# Nanobody variants against a DUF2795 domain-containing protein

The target was a DUF2795 domain-containing protein.

Target sequence: MGVRPPSSGDDDDPESVEFGIAAVDAHLRTADLSFPATKDDVAAELGHERIPYDVHGNDVALGEMLDEVQAREFRSRQQLLNELHQPFEEYRQEHSGGMFQQVRSMLPF

Starting nanobody, numbered sequentially along the chain: EVQLVESGGRLVRTGGSLRLSCAASGRTSSIVNIGWFRQAPGKEREVVAAIEWRGGTTWHADFVKGRFTISRDNAKNTVYLQMNSLKPEDTAVYYCAAFVANFEIDRVTIYWGQGTQVTVSS

The two are predicted to dock like this:
Amino acid sequence: MGVRPPSSGDDDDPESVEFGIAAVDAHLRTADLSFPATKDDVAAELGHERIPYDVHGNDVALGEMLDEVQAREFRSRQQLLNELHQPFEEYRQEHSGGMFQQVRSMLPF
Amino acid sequence: EVQLVESGGRLVRTGGSLRLSCAASGRTSSIVNIGWFRQAPGKEREVVAAIEWRGGTTWHADFVKGRFTISRDNAKNTVYLQMNSLKPEDTAVYYCAAFVANFEIDRVTIYWGQGTQVTVSS
């Protein structure tokens, strides 16, 4: 199923989807990545992941955002997220014209 | 919290027209956009059209361009989907969804309506 209709299961609350740094953090929680990690380690593990950068579900490969980060290694998950903040902010501002370029990236499936 | 109620779905003949309505209530000031989605039995739900809540910019999927038009009444919290030149392939349950953003935590919440059935007969 690409999009889940409202259901009576455990989901009493409306669906919520992360974008930007919150979406990266979600991928990091399921990744098998140990810190300290190099930019190359992060790119190898997560660089192909499509990260929604706005509320419309438009996405970008994490590797493209990593290319904008000056640091070559990260001592912690929090440092990595902090370093990615500016690249994602800039990307969103530069690409805010597309509404639904790729619907799949907005949905949690 | 946002609530959405769809209406207007019914049986129509191929080539016919139909207008769907999506009435929004609750904390509607936080809505970023509203979209129409549809789901036919055994298929994935797909986006049909969307409209930005404040700016009014619209988007339509390629498979409906020229036939469907999304719009909003300026004075109302109601979004419409005008459906012309209907085909049997358009048969589905149509849902509207409201996208509510919290940019402080980079999270969007999606509120779904209950859906309205559109059936297009040969």

All binding outcomes here were computed from predicted structures, and nothing was measured.

## 1. Val108Leu

Carrying Val108Leu in CDR3, the binder was predicted to attach about as firmly as the starting sequence, which remained the parent. Both residues formed a backbone hydrogen bond with target Val17 and packed against target Val17, Phe19 and Val55. Leucine also reached target Met106, without evident benefit.

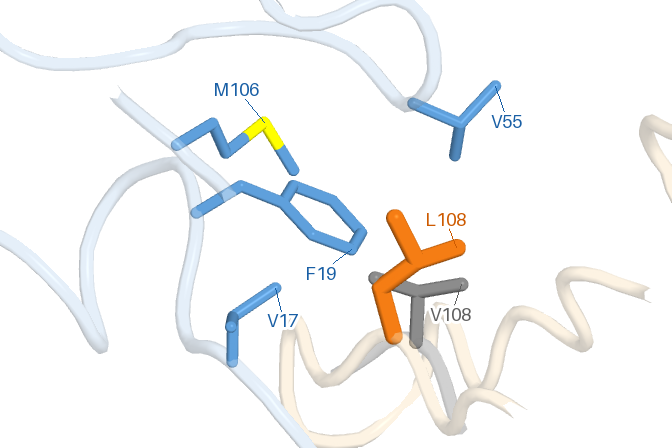
Val108Leu, with the old side chain in gray, the new one in orange, and target Val17, Phe19, Val55 and Met106 in blue. Dashes in these pictures mark polar contacts in a single prediction; the text follows the consensus of the predictions, so the two can differ.

## 2. Val108Thr and Tyr111Ala

For the Val108Thr/Tyr111Ala variant, predicted affinity fell relative to the parent sequence. Binder Val108 had occupied a hydrophobic patch, and binder Tyr111 had rested on target Pro14. Removing the ring may have cost that packing, but no reliable pose emerged, and this design could not separate the two mutations.

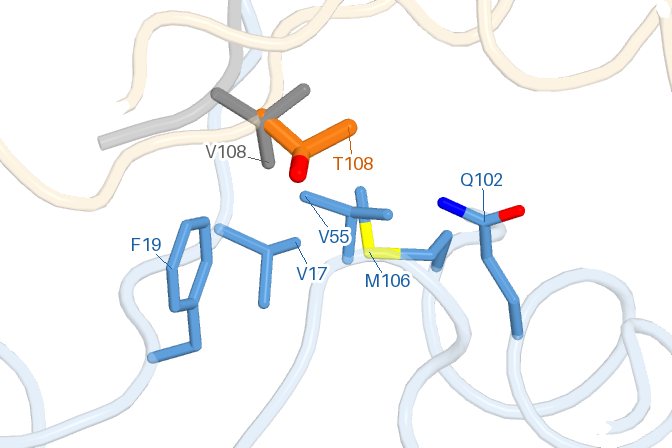
Val108Thr beside target Val17, Phe19, Val55 and Met106.

## 3. Arg107Tyr

Arg107Tyr in CDR3 was modelled as a probably neutral change and was not kept. Arginine had formed a hydrogen bond with target Ser16 and a salt bridge with target Glu18, whereas tyrosine packed against both and against target Ala22. New contacts nearby, including a salt bridge from binder Asp106 to target Arg92, may have compensated.

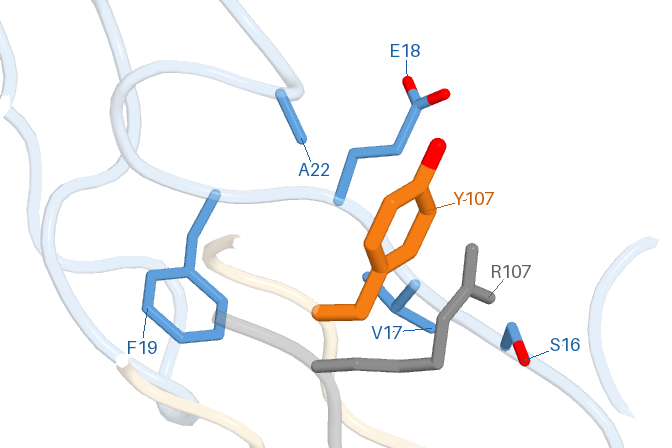
Arg107Tyr beside target Ser16, Glu18 and Ala22.

## 4. Ile105Thr and Asp106Gly

Ile105Thr with Asp106Gly seemed to diminish predicted affinity. Binder Ile105 had only grazed target Ala22, while binder Asp106 had hydrogen-bonded to the backbone of target Phe19 and Ile21. Glycine may have loosened this stretch of CDR3, although the variant could not be placed with confidence.

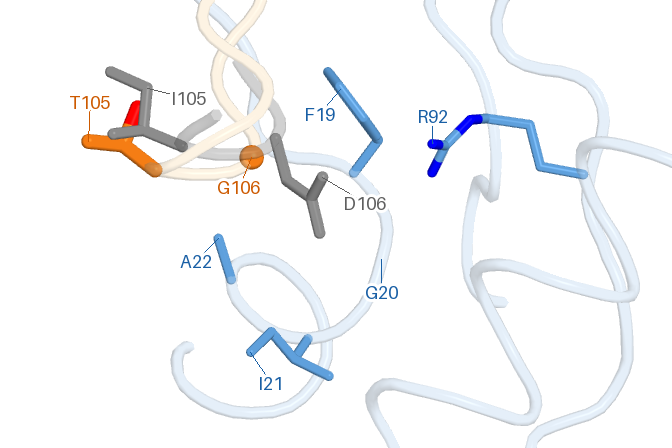
Asp106Gly and Ile105Thr near target Phe19, Ile21 and Ala22.

## 5. Phe99Leu

Modelled engagement of the target by the Phe99Leu variant persisted almost unchanged, and the parent sequence stayed. This CDR3 phenylalanine had no consistent target contact, and leucine merely brushed target Val55 and His56. The pose shifted, trading contacts elsewhere.

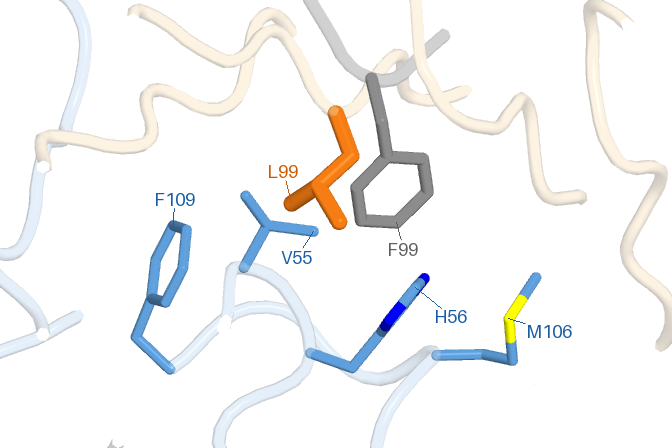
Phe99Leu near target Val55, His56, Met106 and Phe109.

## 6. Phe103Leu and Arg107Trp

With Phe103Leu and Arg107Trp in place, the binder plausibly bound worse, according to the prediction. Binder Phe103 had lain against target Phe19 and Val55, and binder Arg107 had paired with target Glu18. No dependable pose was obtained. Since position 107 had tolerated tyrosine, the lost Phe103 ring was a reasonable suspect, though tryptophan's bulk could also have mattered.

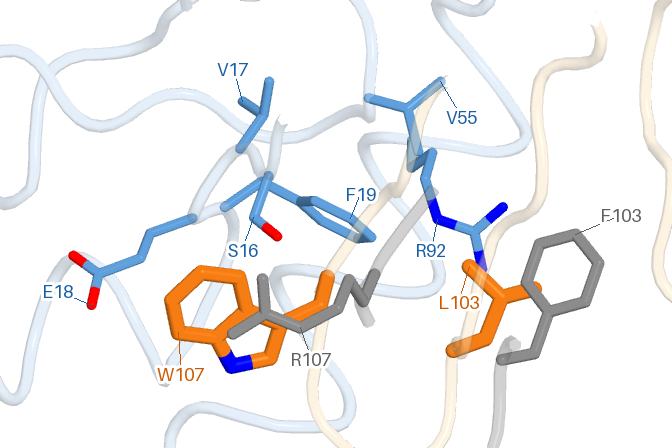
Arg107Trp and Phe103Leu near target Ser16, Glu18, Phe19 and Val55.

## 7. Asn33Phe, Ile105Thr and Asp106Gln

Carrying Asn33Phe, Ile105Thr and Asp106Gln, the binder was predicted to attach more firmly, and this design became the parent sequence. In CDR1, Phe33 replaced a hydrogen bond to target His56 with packing against it. Binder Gln106 kept the aspartate's contacts with target Phe19 and Ile21 and added a hydrogen bond to the backbone of target Ala22, perhaps through its longer reach. Binder Thr105 remained peripheral. No mutation could be credited alone.

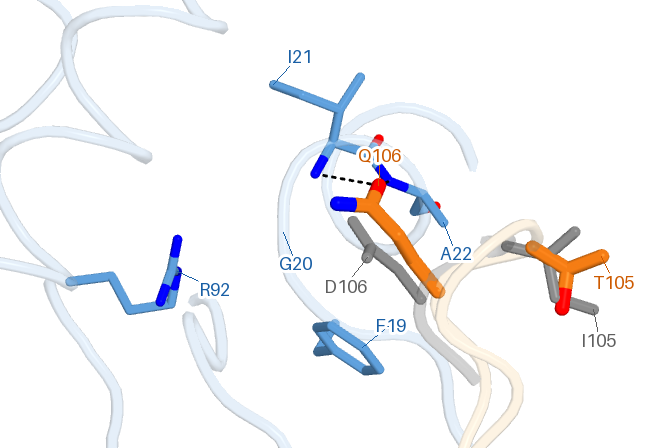
Asp106Gln and Ile105Thr near target Phe19, Ile21 and Ala22.

## 8. Glu52Ser and Gln106Val

For the Glu52Ser/Gln106Val variant, computed affinity stayed roughly level, so the parent sequence was retained. Ser52 in CDR2 lost the glutamate's contact with target Met99. Binder Val106 gave up the glutamine's hydrogen bonds but packed against target Phe19 and Ile21. The pose moved, and new hydrophobic contacts from CDR1 may have offset the losses.

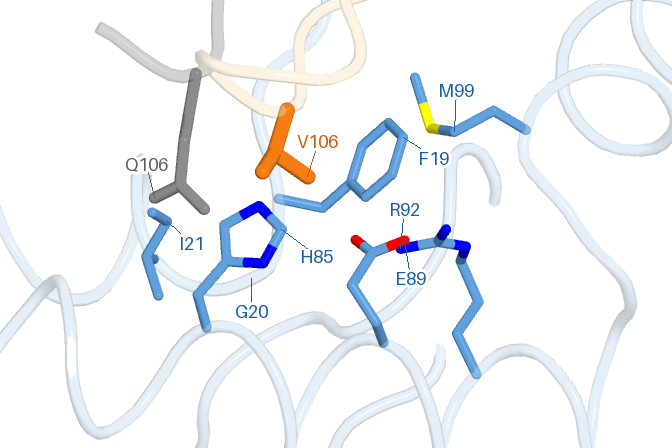
Gln106Val near target Phe19, Gly20, Ile21 and Arg92.

## 9. Ala50Val, Phe99Leu and Tyr111Asn

Ala50Val, Phe99Leu and Tyr111Asn together were predicted to give a far worse binder. Binder Ala50 and Phe99 had made only glancing contacts, whereas binder Tyr111 had packed against target Pro14. Losing that ring was again a possible cause, but without a trustworthy pose the size of the drop went unexplained.

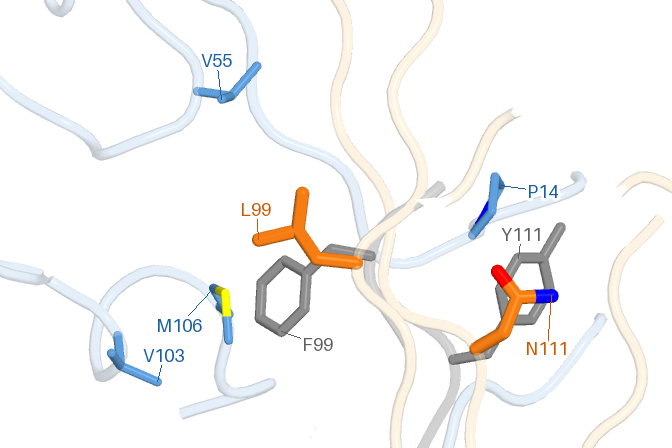
Phe99Leu and Tyr111Asn with target Pro14, Val55, Val103 and Met106.

## 10. Ala50Lys and Thr57Ser

Ala50Lys with Thr57Ser seemed to enhance predicted affinity, and both CDR2 mutations entered the parent sequence. Alanine had scarcely reached target Met99, while lysine packed against it, presumably using its long aliphatic stem. Binder Ser57 made only light contact, as threonine had, and binder Trp59 left target Phe100. The contacts pointed toward lysine, but it was not tested alone.

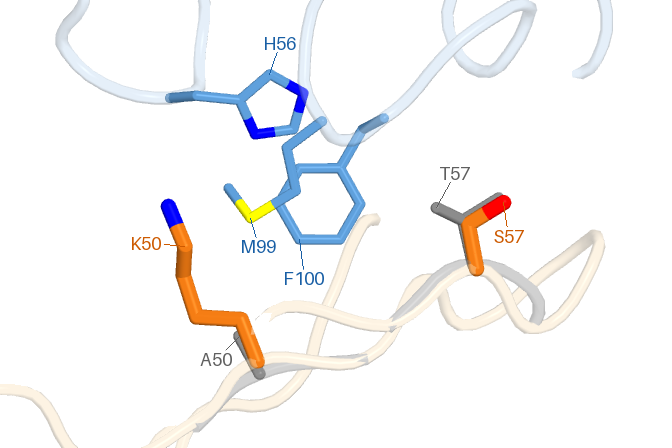
Ala50Lys and Thr57Ser near target His56, Met99 and Phe100, with the old binder superimposed on the new pose.

## 11. Arg54Tyr and Tyr111Ser

Modelled engagement by the Arg54Tyr/Tyr111Ser variant waned. Neither residue at binder position 54 held a stable target contact, while Ser111 lost the tyrosine's packing on target Pro14. The pose also shifted, separating binder Lys50 from target Met99. A useful ring at 111 would fit the alanine, asparagine and serine results, although each involved other mutations.

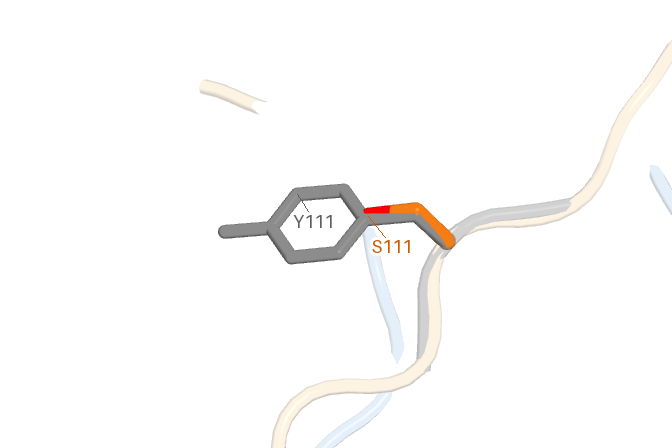
Tyr111Ser, with the old binder superimposed on the new pose and no target residue near enough to draw.

## 12. Glu52Gln, Arg54Ser and Val108Ile

With Glu52Gln, Arg54Ser and Val108Ile in place, the binder was expected to bind worse. Binder Gln52 gained a hydrogen bond to target His56, Ser54 stayed unengaged, and Ile108 kept the valine's contacts while adding packing on target Val17. These local changes did not explain the decline, though binder Lys50 again lost target Met99 in a shifted pose.

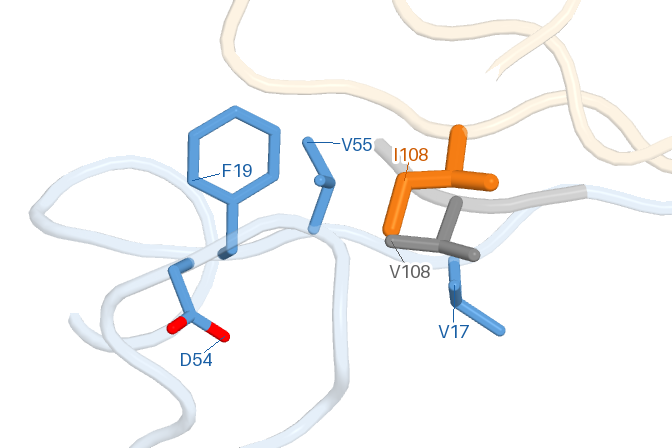
Val108Ile beside target Val17, Phe19, Asp54 and Val55.

## 13. Gln106Asn, Val108Phe and Ile110Tyr

Carrying Gln106Asn, Val108Phe and Ile110Tyr, the binder was predicted to attach far less firmly. The original residues had paired backbone to backbone with target Phe19, Val17 and Glu15, respectively, like neighboring strands in a sheet. Bulky rings may have disrupted that pairing, but there was no reliable pose to confirm it.

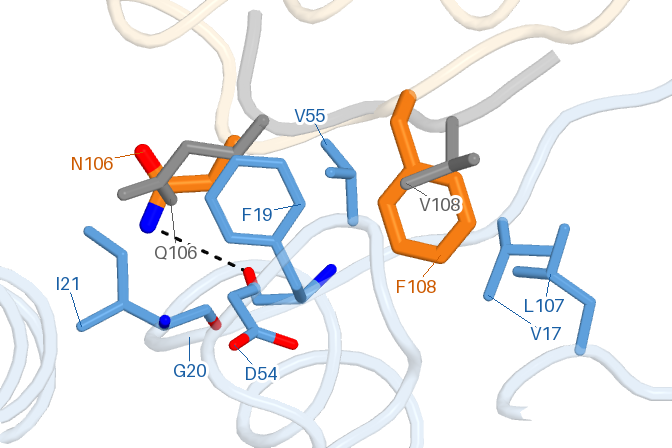
Gln106Asn and Val108Phe near target Val17, Phe19, Ile21 and Val55.

## 14. Phe103Asp

For the Phe103Asp variant, predicted affinity fell. Aspartate formed a salt bridge with target Arg92 but surrendered the ring's packing against target Phe19 and Val55. This single mutation suggested that nonpolar contact was worth more here than a charge pair.

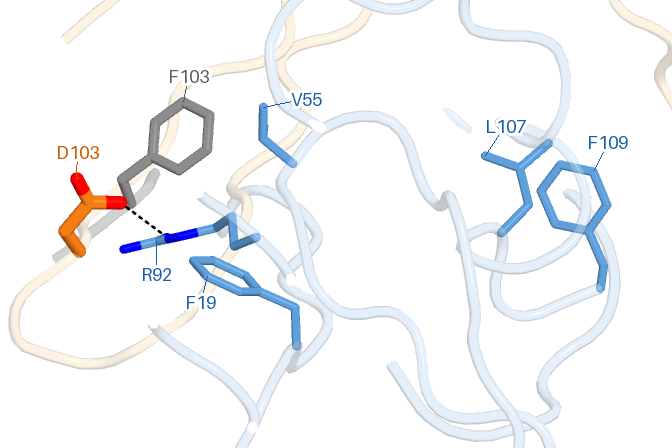
Phe103Asp near target Phe19, Val55 and Arg92.

## 15. Val32Asp

Val32Asp in CDR1 was modelled as probably a better binder and became the parent sequence. Aspartate packed against target Val55, as valine had, so the local contact did not explain the gain. The benefit may have come from a shifted pose, in which binder Phe37 and Lys50 met target Val103 and binder Arg45 met target Phe109, although binder Phe103 left target Val55.

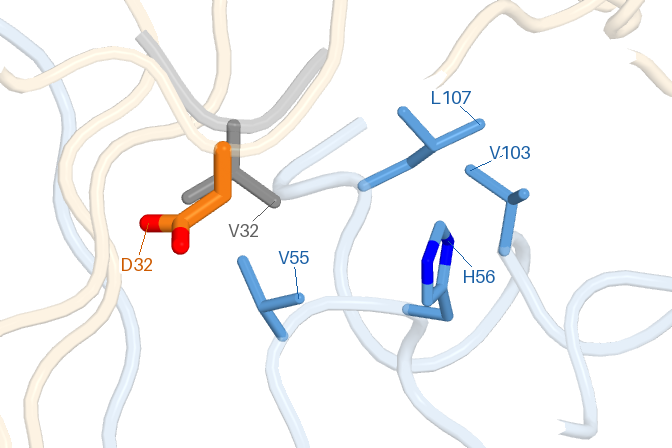
Val32Asp near target Val55, His56, Val103 and Leu107.

## 16. Val108Trp

Val108Trp seemed to diminish predicted affinity greatly. Tryptophan kept the backbone bond to target Val17 and reached further, to target Pro52, Asp54 and Gly57. However, the pose changed: binder Asp32 lost target Val55, and binder Phe37 lost target Val103 and Leu107. The large ring apparently gained its contacts at the expense of the wider interface.

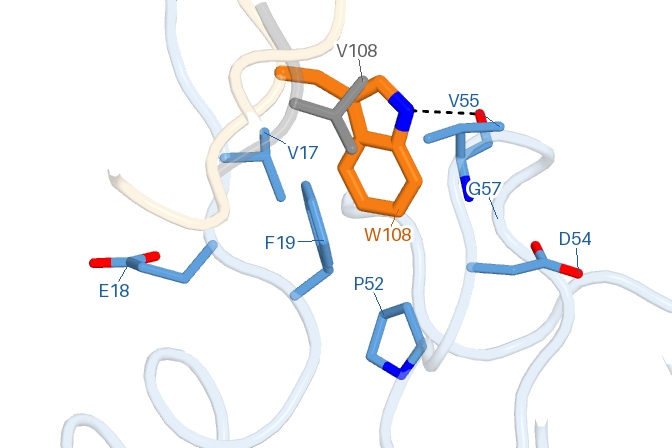
Val108Trp among target Val17, Phe19, Pro52, Asp54, Val55 and Gly57.

## 17. Phe99Leu

Modelled engagement by the Phe99Leu variant waned sharply. In this parent sequence, binder Phe99 packed against target Val103 and Leu107. Leucine met target Phe109 instead, and binder Phe37 also lost those two partners as the pose moved. The same mutation had been neutral in design 5, probably because the ring then had no steady contact to lose.

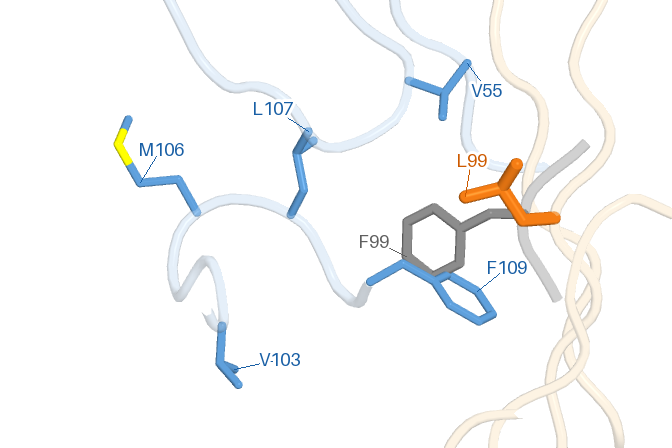
Phe99Leu near target Val103, Leu107 and Phe109.

## 18. Val108Thr

With Val108Thr in place, the binder was expected to bind about the same, and the parent sequence stayed. Threonine, similar to valine in shape, kept the backbone bond to target Val17 and the packing on target Val55 and Met106, though not on target Phe19. This tolerance hinted that Tyr111Ala had caused the loss in design 2, albeit in a different background.

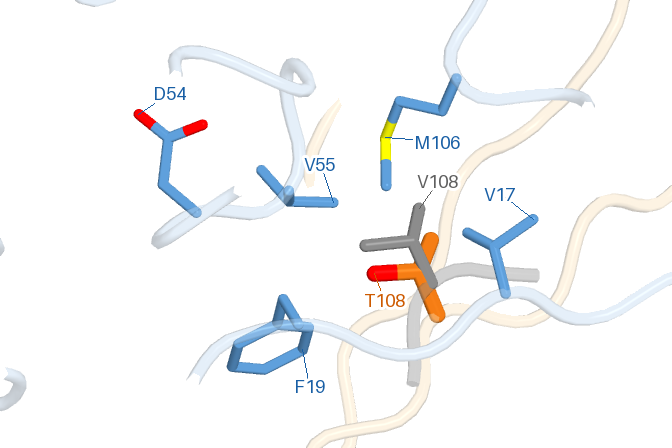
Val108Thr beside target Val17, Phe19, Val55 and Met106.

## The final sequence and the target's preferences

Design 15 was the best overall, carrying Val32Asp, Asn33Phe, Ala50Lys, Thr57Ser, Ile105Thr and Asp106Gln. It was predicted to bind far better than the starting sequence, and its interface was modelled with moderate confidence.

Final sequence: EVQLVESGGRLVRTGGSLRLSCAASGRTSSIDFIGWFRQAPGKEREVVAKIEWRGGSTWHADFVKGRFTISRDNAKNTVYLQMNSLKPEDTAVYYCAAFVANFETQRVTIYWGQGTQVTVSS

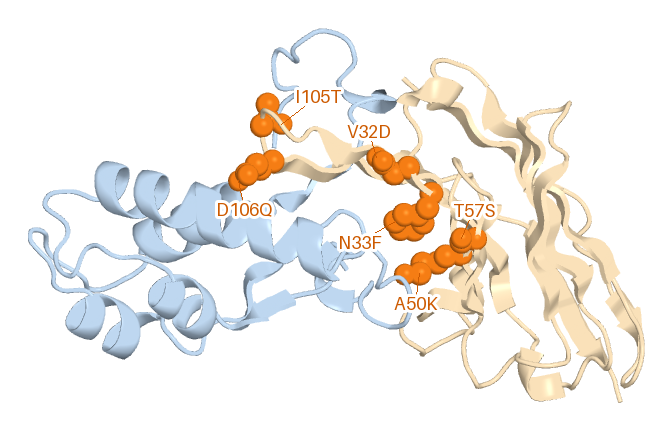
The final complex, with the target in pale blue, the binder in pale orange and the mutated side chains as orange spheres.

The predictions favored a CDR3 that paired its backbone with the target strand from Glu15 to Phe19, through binder positions 106, 108 and 110. Glutamine suited 106, although valine was tolerated alongside Glu52Ser. Position 108 accepted modest side chains (valine, leucine or threonine), and 107 accepted arginine or tyrosine. Aromatic rings were favored at binder 103 against target Phe19, at binder 99 once it lay against target Val103 and Leu107, and probably at binder 111 against target Pro14.

Outside CDR3, the predictions favored binder Asp32 beside target Val55. They also favored binder Phe33 against target His56 and binder Lys50 against target Met99, though these were tested only in combinations. They argued against tryptophan at 108, several bulky substitutions along the paired strand, aspartate at 103, and the removal of rings already packed against the target.